The target is a restriction endonuclease, a type of enzyme that cuts DNA. The site considered here is built from several helices, a short stretch of strand and the surrounding loops, and it mixes aromatic, aliphatic and charged side chains.

Target sequence: MKIVAQYDFNGGKNAVFSKYGAELAQIEAVINSIDSTLYKTKESTEKTMMGKMLFAPMEINKAFKAEFAKIGWKNHKVNCDYVHGEYLPEYKAARATRGQPFRDMDFVKPGTKLGIEVQFGKYAFMVYNVCAKMTIFSNMGLIDTGIEIVPVKNFADEMSTGVSYFEQFAWDLHHRGTANIDIPVLILGIDA

The starting binder is a 63-residue miniprotein: SDAQDQEVRDLIFRLAAKNADPVDIDAIFVAVLGNSDSEPEFDVTDEQFDELIEMLRELLERQ

Computed backbone of the complex, before any changes:
């Protein structure tokens, strides 16, 4: 795969190039090392694309995990404690034994505050990563700069109907604004 | 559905424009999608999208 487009806000390009230039070069090397044609293995069951061979986003995500792991980059998981601090003194909530809520930053180089997300899913999650997840990780002091890696339209069209793409996201960020995002962010558009 | 996905996108951008707390947006996503070691963004049901839309609209009304 290859980087073919970029968009930034809050000075994301300058922040990455000045603080994380070596990390950006490692990210580009990981992207270039993945041959996406090996993952064009999903036969479409969508009525408009019946029988067409598509890229498998889950397998591409696994490839990203494998390549970043070779260079020592890991996920960063944080637990969510949404129900513990907001109760009035007399309220006693039943505490179920169900699992603790958590959020997971896809890739972080140990010893840095650079957070990386790879997103091949619905547009809602592409926006959520930037407007909520990265801001939360920043407020916790875990990241100071974000990179989100997304497919360009030509690549997204080979995954499924409704996979969101770089061109739409960059247009929306430019015209709707980024008012609740306080950190520098660089968006990278990738092609097959 | 794609229309539901676009509605969630619109609601998040409108919440961001009103300086909504990102923790409140995230709490809605956790409540509907739960914890996940998988990537739930590929398997979101129409029922889950409807719940996200309803909760995000209620949050927007409180801004």
């Amino acid at each position: 795969m290859k980087i073919v487009a970029q968009y930034d806000f809050n000075g994301g390009k300058n922040a990455v190039f000045s603080k994380y230039g070596a990390e950006l070069a490692q990210i580009e090397a990981v992207i270039n090392s993945i041959d996406s044609t090996l993952y064009k293995t999903k036969e479409s069951t969508e009525k408009t694309m019946m029988g067409k061979m598509l890229f498998a986003p889950m397998e591409i995500n696994k490839a990203f995990k494998a390549e970043f792991a070779k260079i020592g980059w890991k996920n960063h998981k944080v637990n969510c404690d949404y129900v513990h601090g907001e109760y009035l003194p007399e309220y006693k909530a039943a505490r179920a034994t169900r699992g603790q809520p958590f959020r997971d930053m896809d890739f972080v180089k140990p010893g840095t505050k650079l957070g990386i997300e790879v997103q091949f899913g619905k547009y809602a999650f592409m926006v959520y990563n930037v407007c909520a997840k990265m801001t939360i990780f920043s407020n916790m002091g875990l990241i100071d700069t974000g990179i989100e890696i997304v497919p360009v339209k030509n690549f997204a069209d080979e995954m499924s109907t409704g996979v969101s793409y770089f061109e739409q996201f960059a247009w929306d960020l430019h015209h709707r604004g980024t008012a609740n995002i306080d950190i520098p962010v660089l968006i990278l558009g990738i092609d097959a | 559905s794609d229309a539901q996905d676009q509605e969630v996108r619109d609601l998040i951008f409108r919440l961001a424009a009103k300086n909504a707390d990102p923790v409140d947006i995230d709490a809605i996503f956790v409540a509907v999608l739960g914890n996940s070691d998988s990537e739930p963004e590929f398997d979101v049901t129409d029922e889950q999208f409807d719940e996200l839309i309803e909760m995000l609209r209620e949050l927007l009304e409180r801004q």

All structures and effects on binding here are a prediction model's educated guesses, and none has been measured.

## Design 1: I25->Y, L33->W

The starting binder, our first lead, has no reliable placement on the target, so its contacts are unknown. I25->Y and L33->W add aromatic rings to its second helix. The predicted grip neither tightens nor loosens. The placement stays uncertain, and neither mutation is kept.

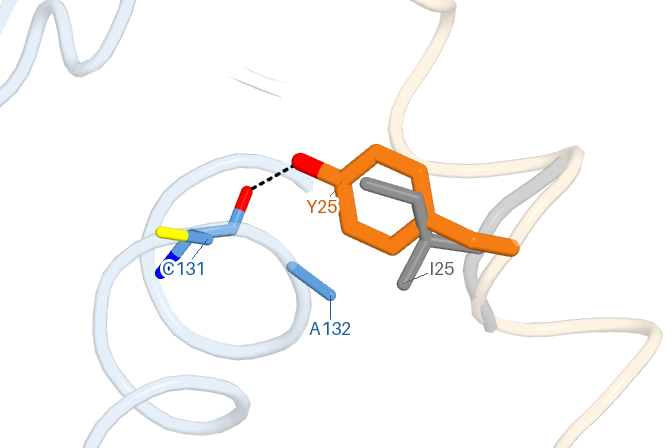
I25->Y near target C131 and A132, with the old side chain gray, the new one orange and target residues blue. Here and below, any dashes link polar atoms that lie close in one sampled model; the text goes by what most predictions agree on, which may be fewer bonds.

## Design 2: V8->E, E41->I

V8->E adds a charge to binder helix 1, while E41->I removes one from a loop. Together they compromise predicted affinity. There are no dependable contacts to explain why.

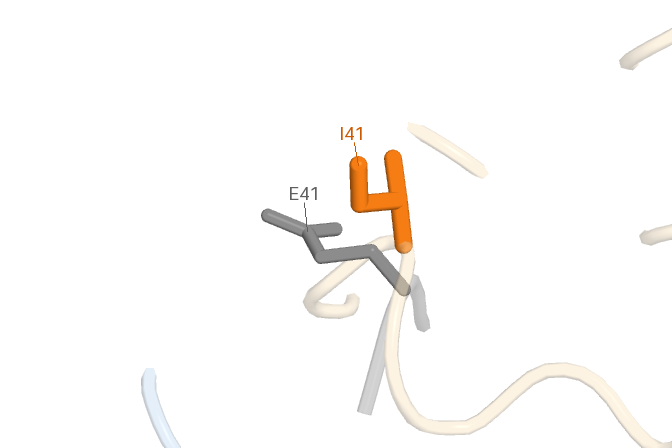
E41->I, with the old binder laid onto the new pose.

## Design 3: I12->Y, D26->V

I12->Y enlarges a helix 1 side chain, and D26->V makes an acidic helix 2 position hydrophobic. Compared with the current lead, the pair is predicted to reduce affinity. The model again settles on no binding mode.

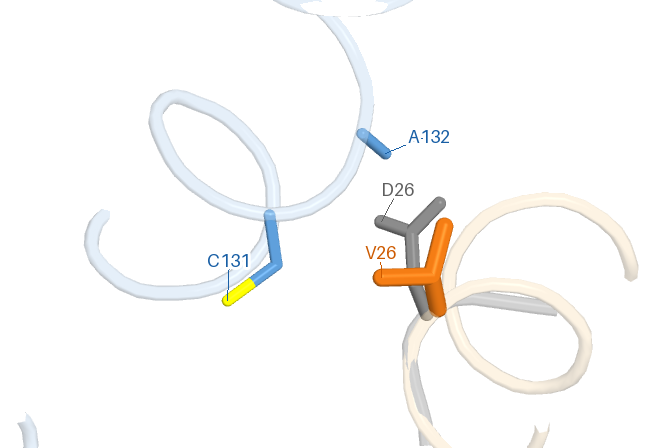
D26->V near target C131 and A132, with the old binder laid onto the new pose.

## Design 4: N19->G, V44->S

N19->G and V44->S shrink two binder loop residues. Computed affinity stands level with that of the current lead. The placement is still unresolved, and the starting sequence stays.

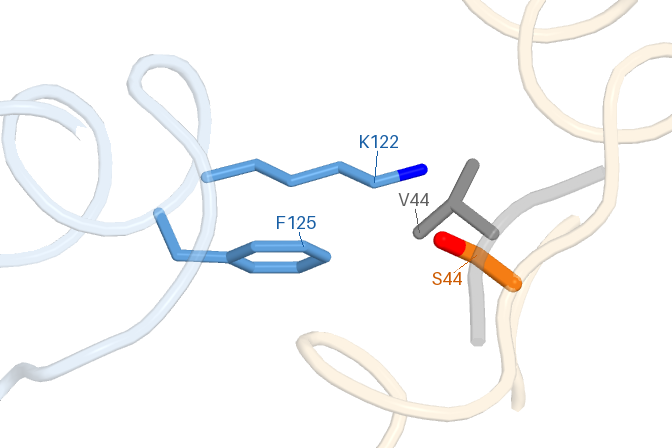
V44->S near target K122 and F125.

## Design 5: F29->W, D37->Y

F29->W enlarges a ring in helix 2, and D37->Y adds one to the following loop. The modelled grip is about the same. The extra aromatic surface brings no clear docking and is not kept.

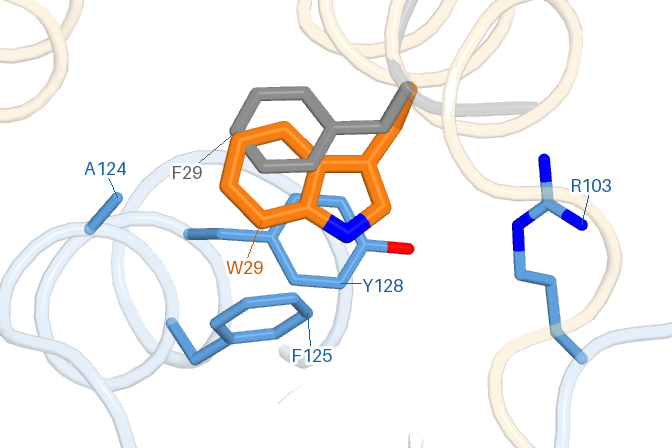
F29->W among target R103, A124, F125 and Y128.

## Design 6: D2->E, D26->Y, F42->I, F49->Y

These mutations reach all three binder helices and a loop. They give a poorer expected affinity. With no trustworthy pose, the cause remains open.

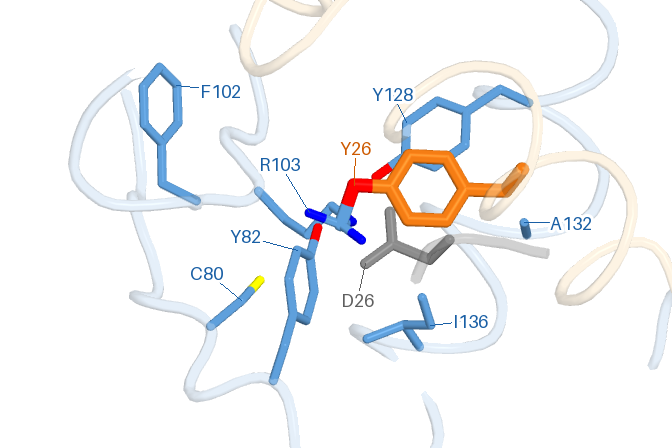
D26->Y near target Y82, R103, Y128 and I136.

## Design 7: E41->Q, F42->Y

E41->Q neutralizes a binder loop acid, and F42->Y adds a hydroxyl next door. The pair is predicted to enhance affinity, and this design becomes the current lead.

A definite pose now appears. Binder Q41 hydrogen-bonds to target Q119, rests against G121 and F125, and makes a backbone-to-backbone hydrogen bond with K122. Binder Y42 lies against target P57, M58, F120 and G121. The loop plausibly acts as an anchor, though neither mutation can be credited alone.

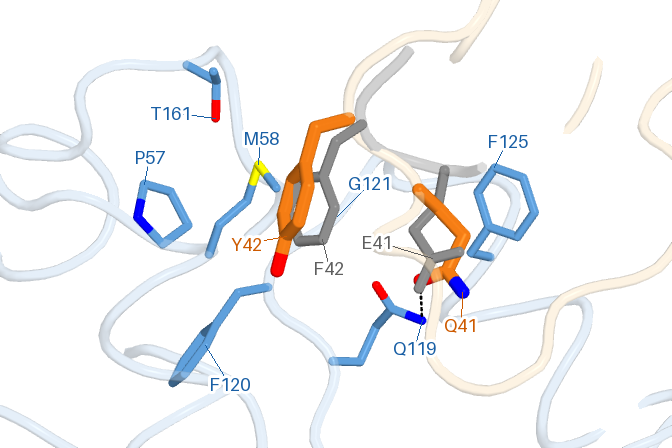
F42->Y and E41->Q beside target P57, M58, Q119, F120 and F125.

## Design 8: R9->F, N35->D

Binder R9, in helix 1, touches target Y123 and V127 and forms a salt bridge with D172, close to the like charge of R176. Binder loop residue N35 hydrogen-bonds to the target's Q100 backbone and meets P101 and F102. After R9->F and N35->D, predicted affinity stands below the current lead's.

F9 gains contact with target F169 but cannot form the salt bridge, and D35 retains only target F102. Binder I12, F13 and V23 also lose contacts, suggesting a poorer fit overall.

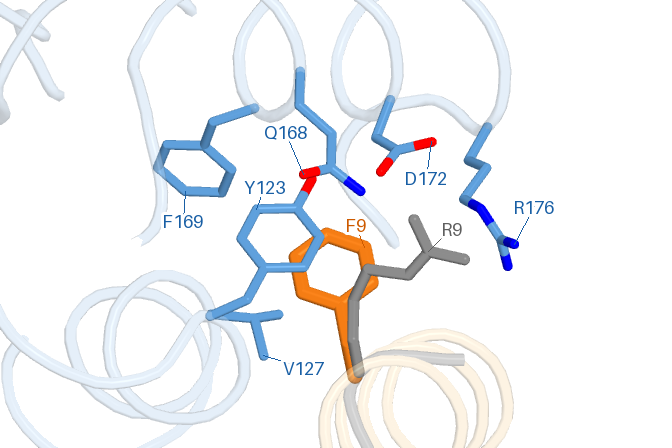
R9->F among target Y123, V127, F169, D172 and R176.

## Design 9: P22->I, A27->M, V30->T, G34->W

Along binder helix 2, P22 sits against target A132 and T135, A27 against target Y82, and V30 against target P101. Loop residue G34 grazes target R103. With all four replaced, the predicted grip loosens sharply. The defined pose disappears, perhaps because three larger side chains crowd a close-fitting face.

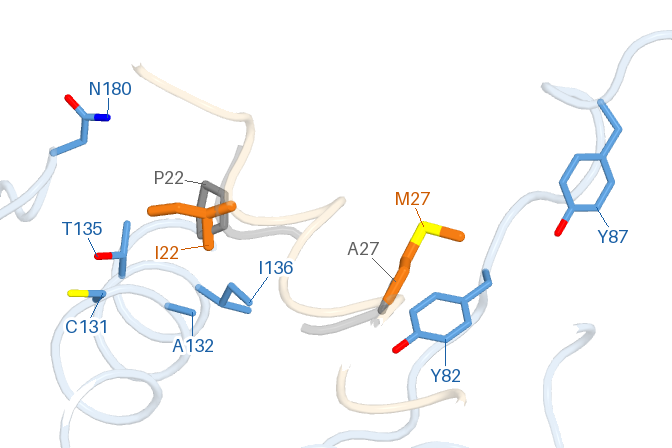
P22->I and A27->M near target Y82, A132, T135 and I136.

## Design 10: D37->F, Y42->S

In the binder loop, D37 only brushes target D104, whereas Y42 covers the patch around target P57 and M58. D37->F and Y42->S severely compromise modelled affinity. No reliable pose remains. Serine probably cannot replace the ring's packing, although F37 may contribute too.

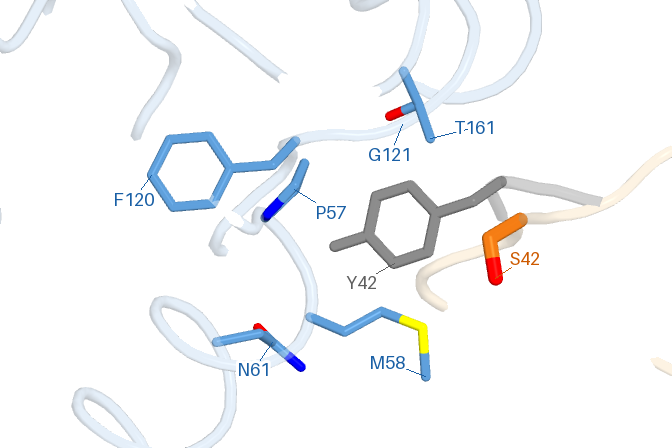
Y42->S near target P57, M58 and F120, with the variant laid onto the earlier pose.

## Design 11: N19->G, D26->E, D37->I, F49->Y

Binder D26 hydrogen-bonds to target Y82 and Y128 and pairs with the charge of R103. Binder N19 and F49 touch target N180 and K122 respectively, and D37 skims target D104. The four mutations are predicted to reduce affinity greatly. The variant has no settled placement, so contacts cannot show which change is responsible.

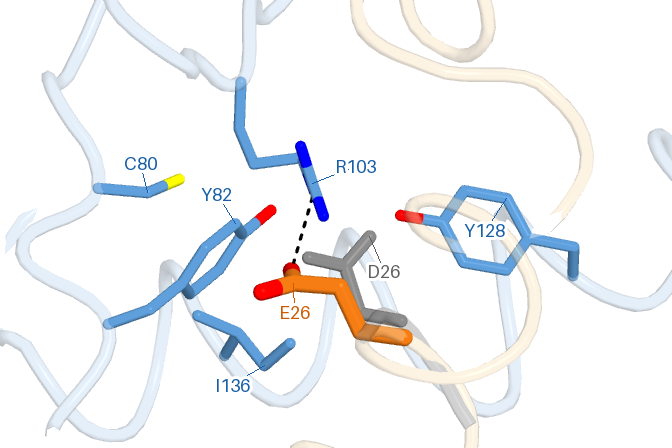
D26->E among target Y82, R103, Y128 and I136.

## Design 12: D10->E, P22->K, A27->W, P40->N

Binder D10 forms a salt bridge with target R176, while P40 has no steady partner. Binder P22 faces target A132 and T135, and A27 faces target Y82. Computed affinity after these mutations falls far below the current lead's. The pose is lost, and as in design 9, bulk at positions 22 and 27 is a reasonable suspect.

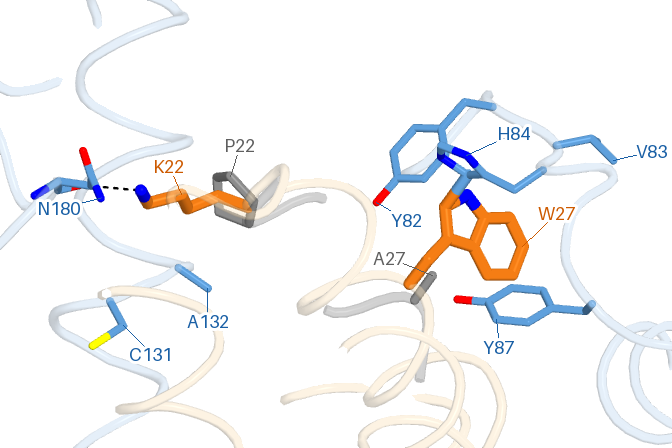
P22->K and A27->W near target Y82, Y87, C131 and A132.

## Design 13: A31->E, S36->G

Binder A31, in helix 2, lightly touches target Y87, Y91 and R95, and loop residue S36 just reaches target F102 and R103. With A31->E and S36->G, the expected grip loosens. Docking becomes uncertain. Such faint contacts explain little, though glycine may make the loop too flexible.

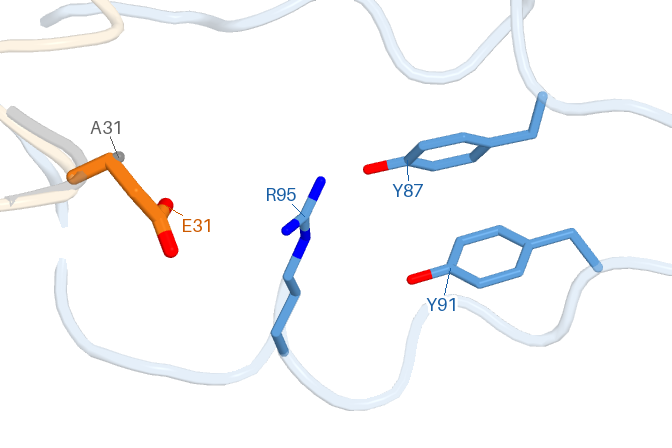
A31->E near target Y87, Y91 and R95.

## Design 14: R9->A, A16->V, D26->E, V30->H

Binder R9 lies by target D172 and R176, and A16 makes a backbone hydrogen bond to target N180. In helix 2, D26 engages target Y82, R103 and Y128, and V30 touches target P101. The four mutations give a greatly improved predicted affinity, and all pass into the current lead.

V16 keeps the backbone bond and adds packing against target C131 and I181. H30 reaches target Y82 as well as P101, and E26 preserves the aspartate's network. A9 touches only target Y123, giving up a salt bridge but also a likely repulsion from target R176. Elsewhere, binder Q41 and M55 lose target Q119 and Y91 respectively. Better packing and less repulsion may outweigh those losses. D26->E also appears in design 11, so its company evidently matters.

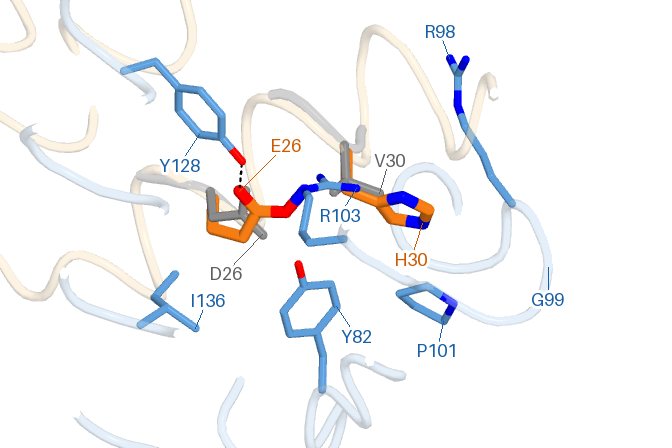
D26->E and V30->H beside target Y82, P101, R103 and Y128.

## Design 15: D10->P, E26->L

Two binder acids are replaced: D10, paired with target R176, and E26, bonded to target R103, Y82 and Y128. The change is predicted to reduce affinity.

P10 still touches target R176, and L26 fills much the same space as glutamate, but both salt bridges and the tyrosine hydrogen bonds vanish. Packing seems a poor substitute, and proline may also distort helix 1.

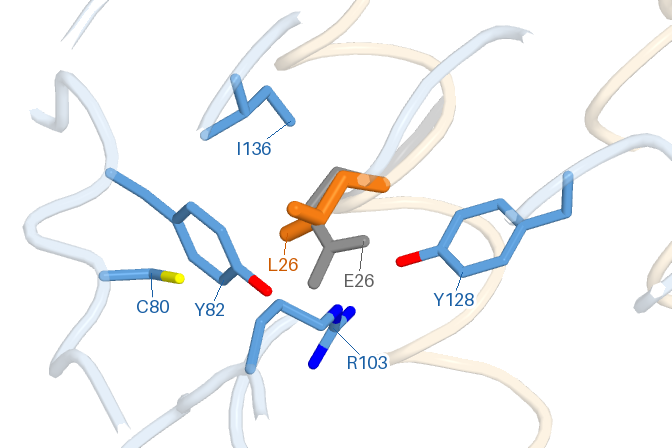
E26->L among target C80, Y82, R103, Y128 and I136.

## Design 16: D5->N, F13->A, R14->P, N19->L

Binder D5 hydrogen-bonds to the backbone of target Y123 and A124, and F13 nestles among target V127, F169, D172, L173 and R176. Binder R14 grazes target R176, and N19 meets target N180. Modelled affinity after these mutations stands far below the current lead's. No dependable pose survives, plausibly because helix 1 loses a large anchor while gaining a proline.

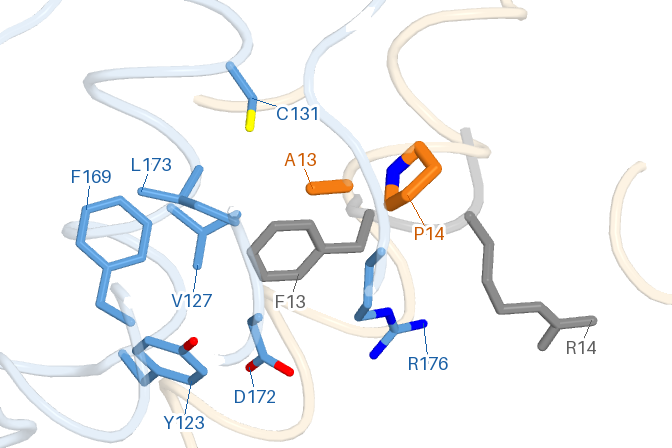
F13->A and R14->P near target V127, F169 and R176, with the variant laid onto the earlier pose.

## Design 17: F13->L, R14->K

F13->L swaps that same binder ring for a branched chain, and R14->K keeps the positive charge at the fringe of target R176. The predicted grip loosens.

K14 makes the same glancing contact, but L13 no longer reaches target F169 or L173. That shortfall is the likely cause, despite a new contact between binder A9 and target V127.

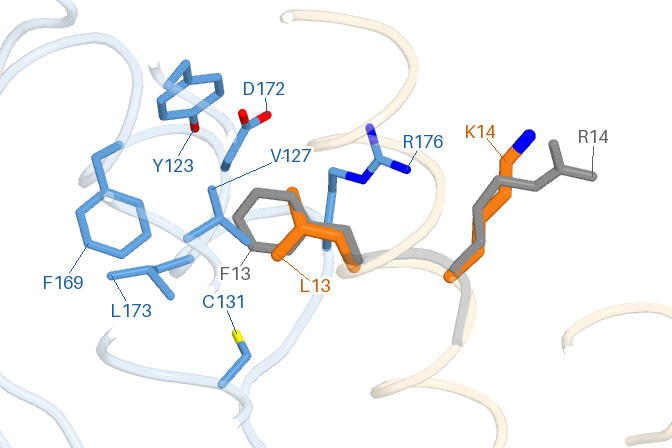
F13->L and R14->K beside target V127, F169, L173 and R176.

## Design 18: V23->E, D37->I

Binder V23, in helix 2, rests on target Y82 and I136. Loop residue D37 now touches target F102, near the like charge of D104. V23->E and D37->I improve computed affinity, and both are kept.

E23 retains target I136 and adds a salt bridge to R103. I37 settles against target Y128, and binder Y42 gains a hydrogen bond to target N61. Better charge matching probably helps, though D37->I does not rescue design 11 and is never tried alone.

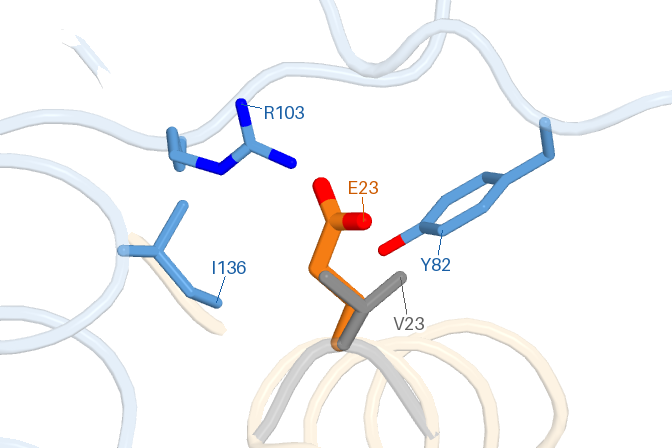
V23->E beside target Y82, R103 and I136.

## What this target wants

Design 18 is the best overall, with predicted binding far stronger than at the start. It carries R9->A, A16->V, V23->E, D26->E, V30->H, D37->I, E41->Q and F42->Y.

Final sequence: SDAQDQEVADLIFRLVAKNADPEDIEAIFHAVLGNSISEPQYDVTDEQFDELIEMLRELLERQ

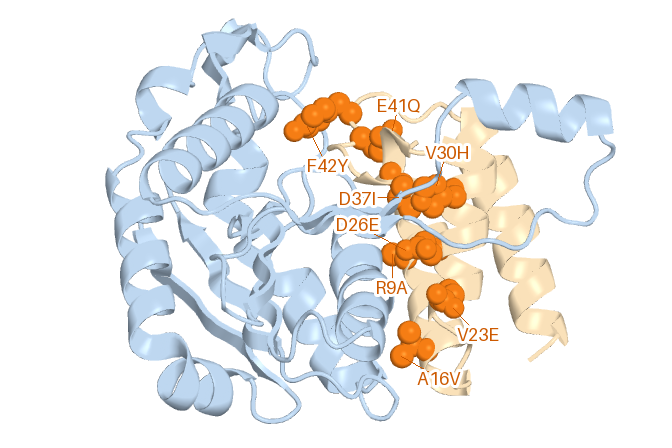
The final complex, with the target pale blue, the binder pale orange and side chains that differ from the start as orange spheres.

Every mutation comes in a group, so single-position preferences are inferences. On binder helix 1, the predictions favor an aromatic ring at 13 that reaches target F169 and L173, a small residue at 9, and aliphatic side chains at 12 and 16 against target C131. Binder D5 and D10 secure this helix to the target's backbone and R176.

On helix 2, they favor acids at 23 and 26 around target R103, with 26 also bonding to target Y82 and Y128. Binder F29 covers target F125 and Y128, and H30 lies against target Y82 and P101. In the binder loop, they favor neutral amides at 35 and 41, isoleucine at 37 and tyrosine at 42.

The predictions argue against bulk at binder positions 22 and 27, prolines inside helix 1, removing the rings at 13 or 42, and trading the acids at 10 and 26 for hydrophobic contact.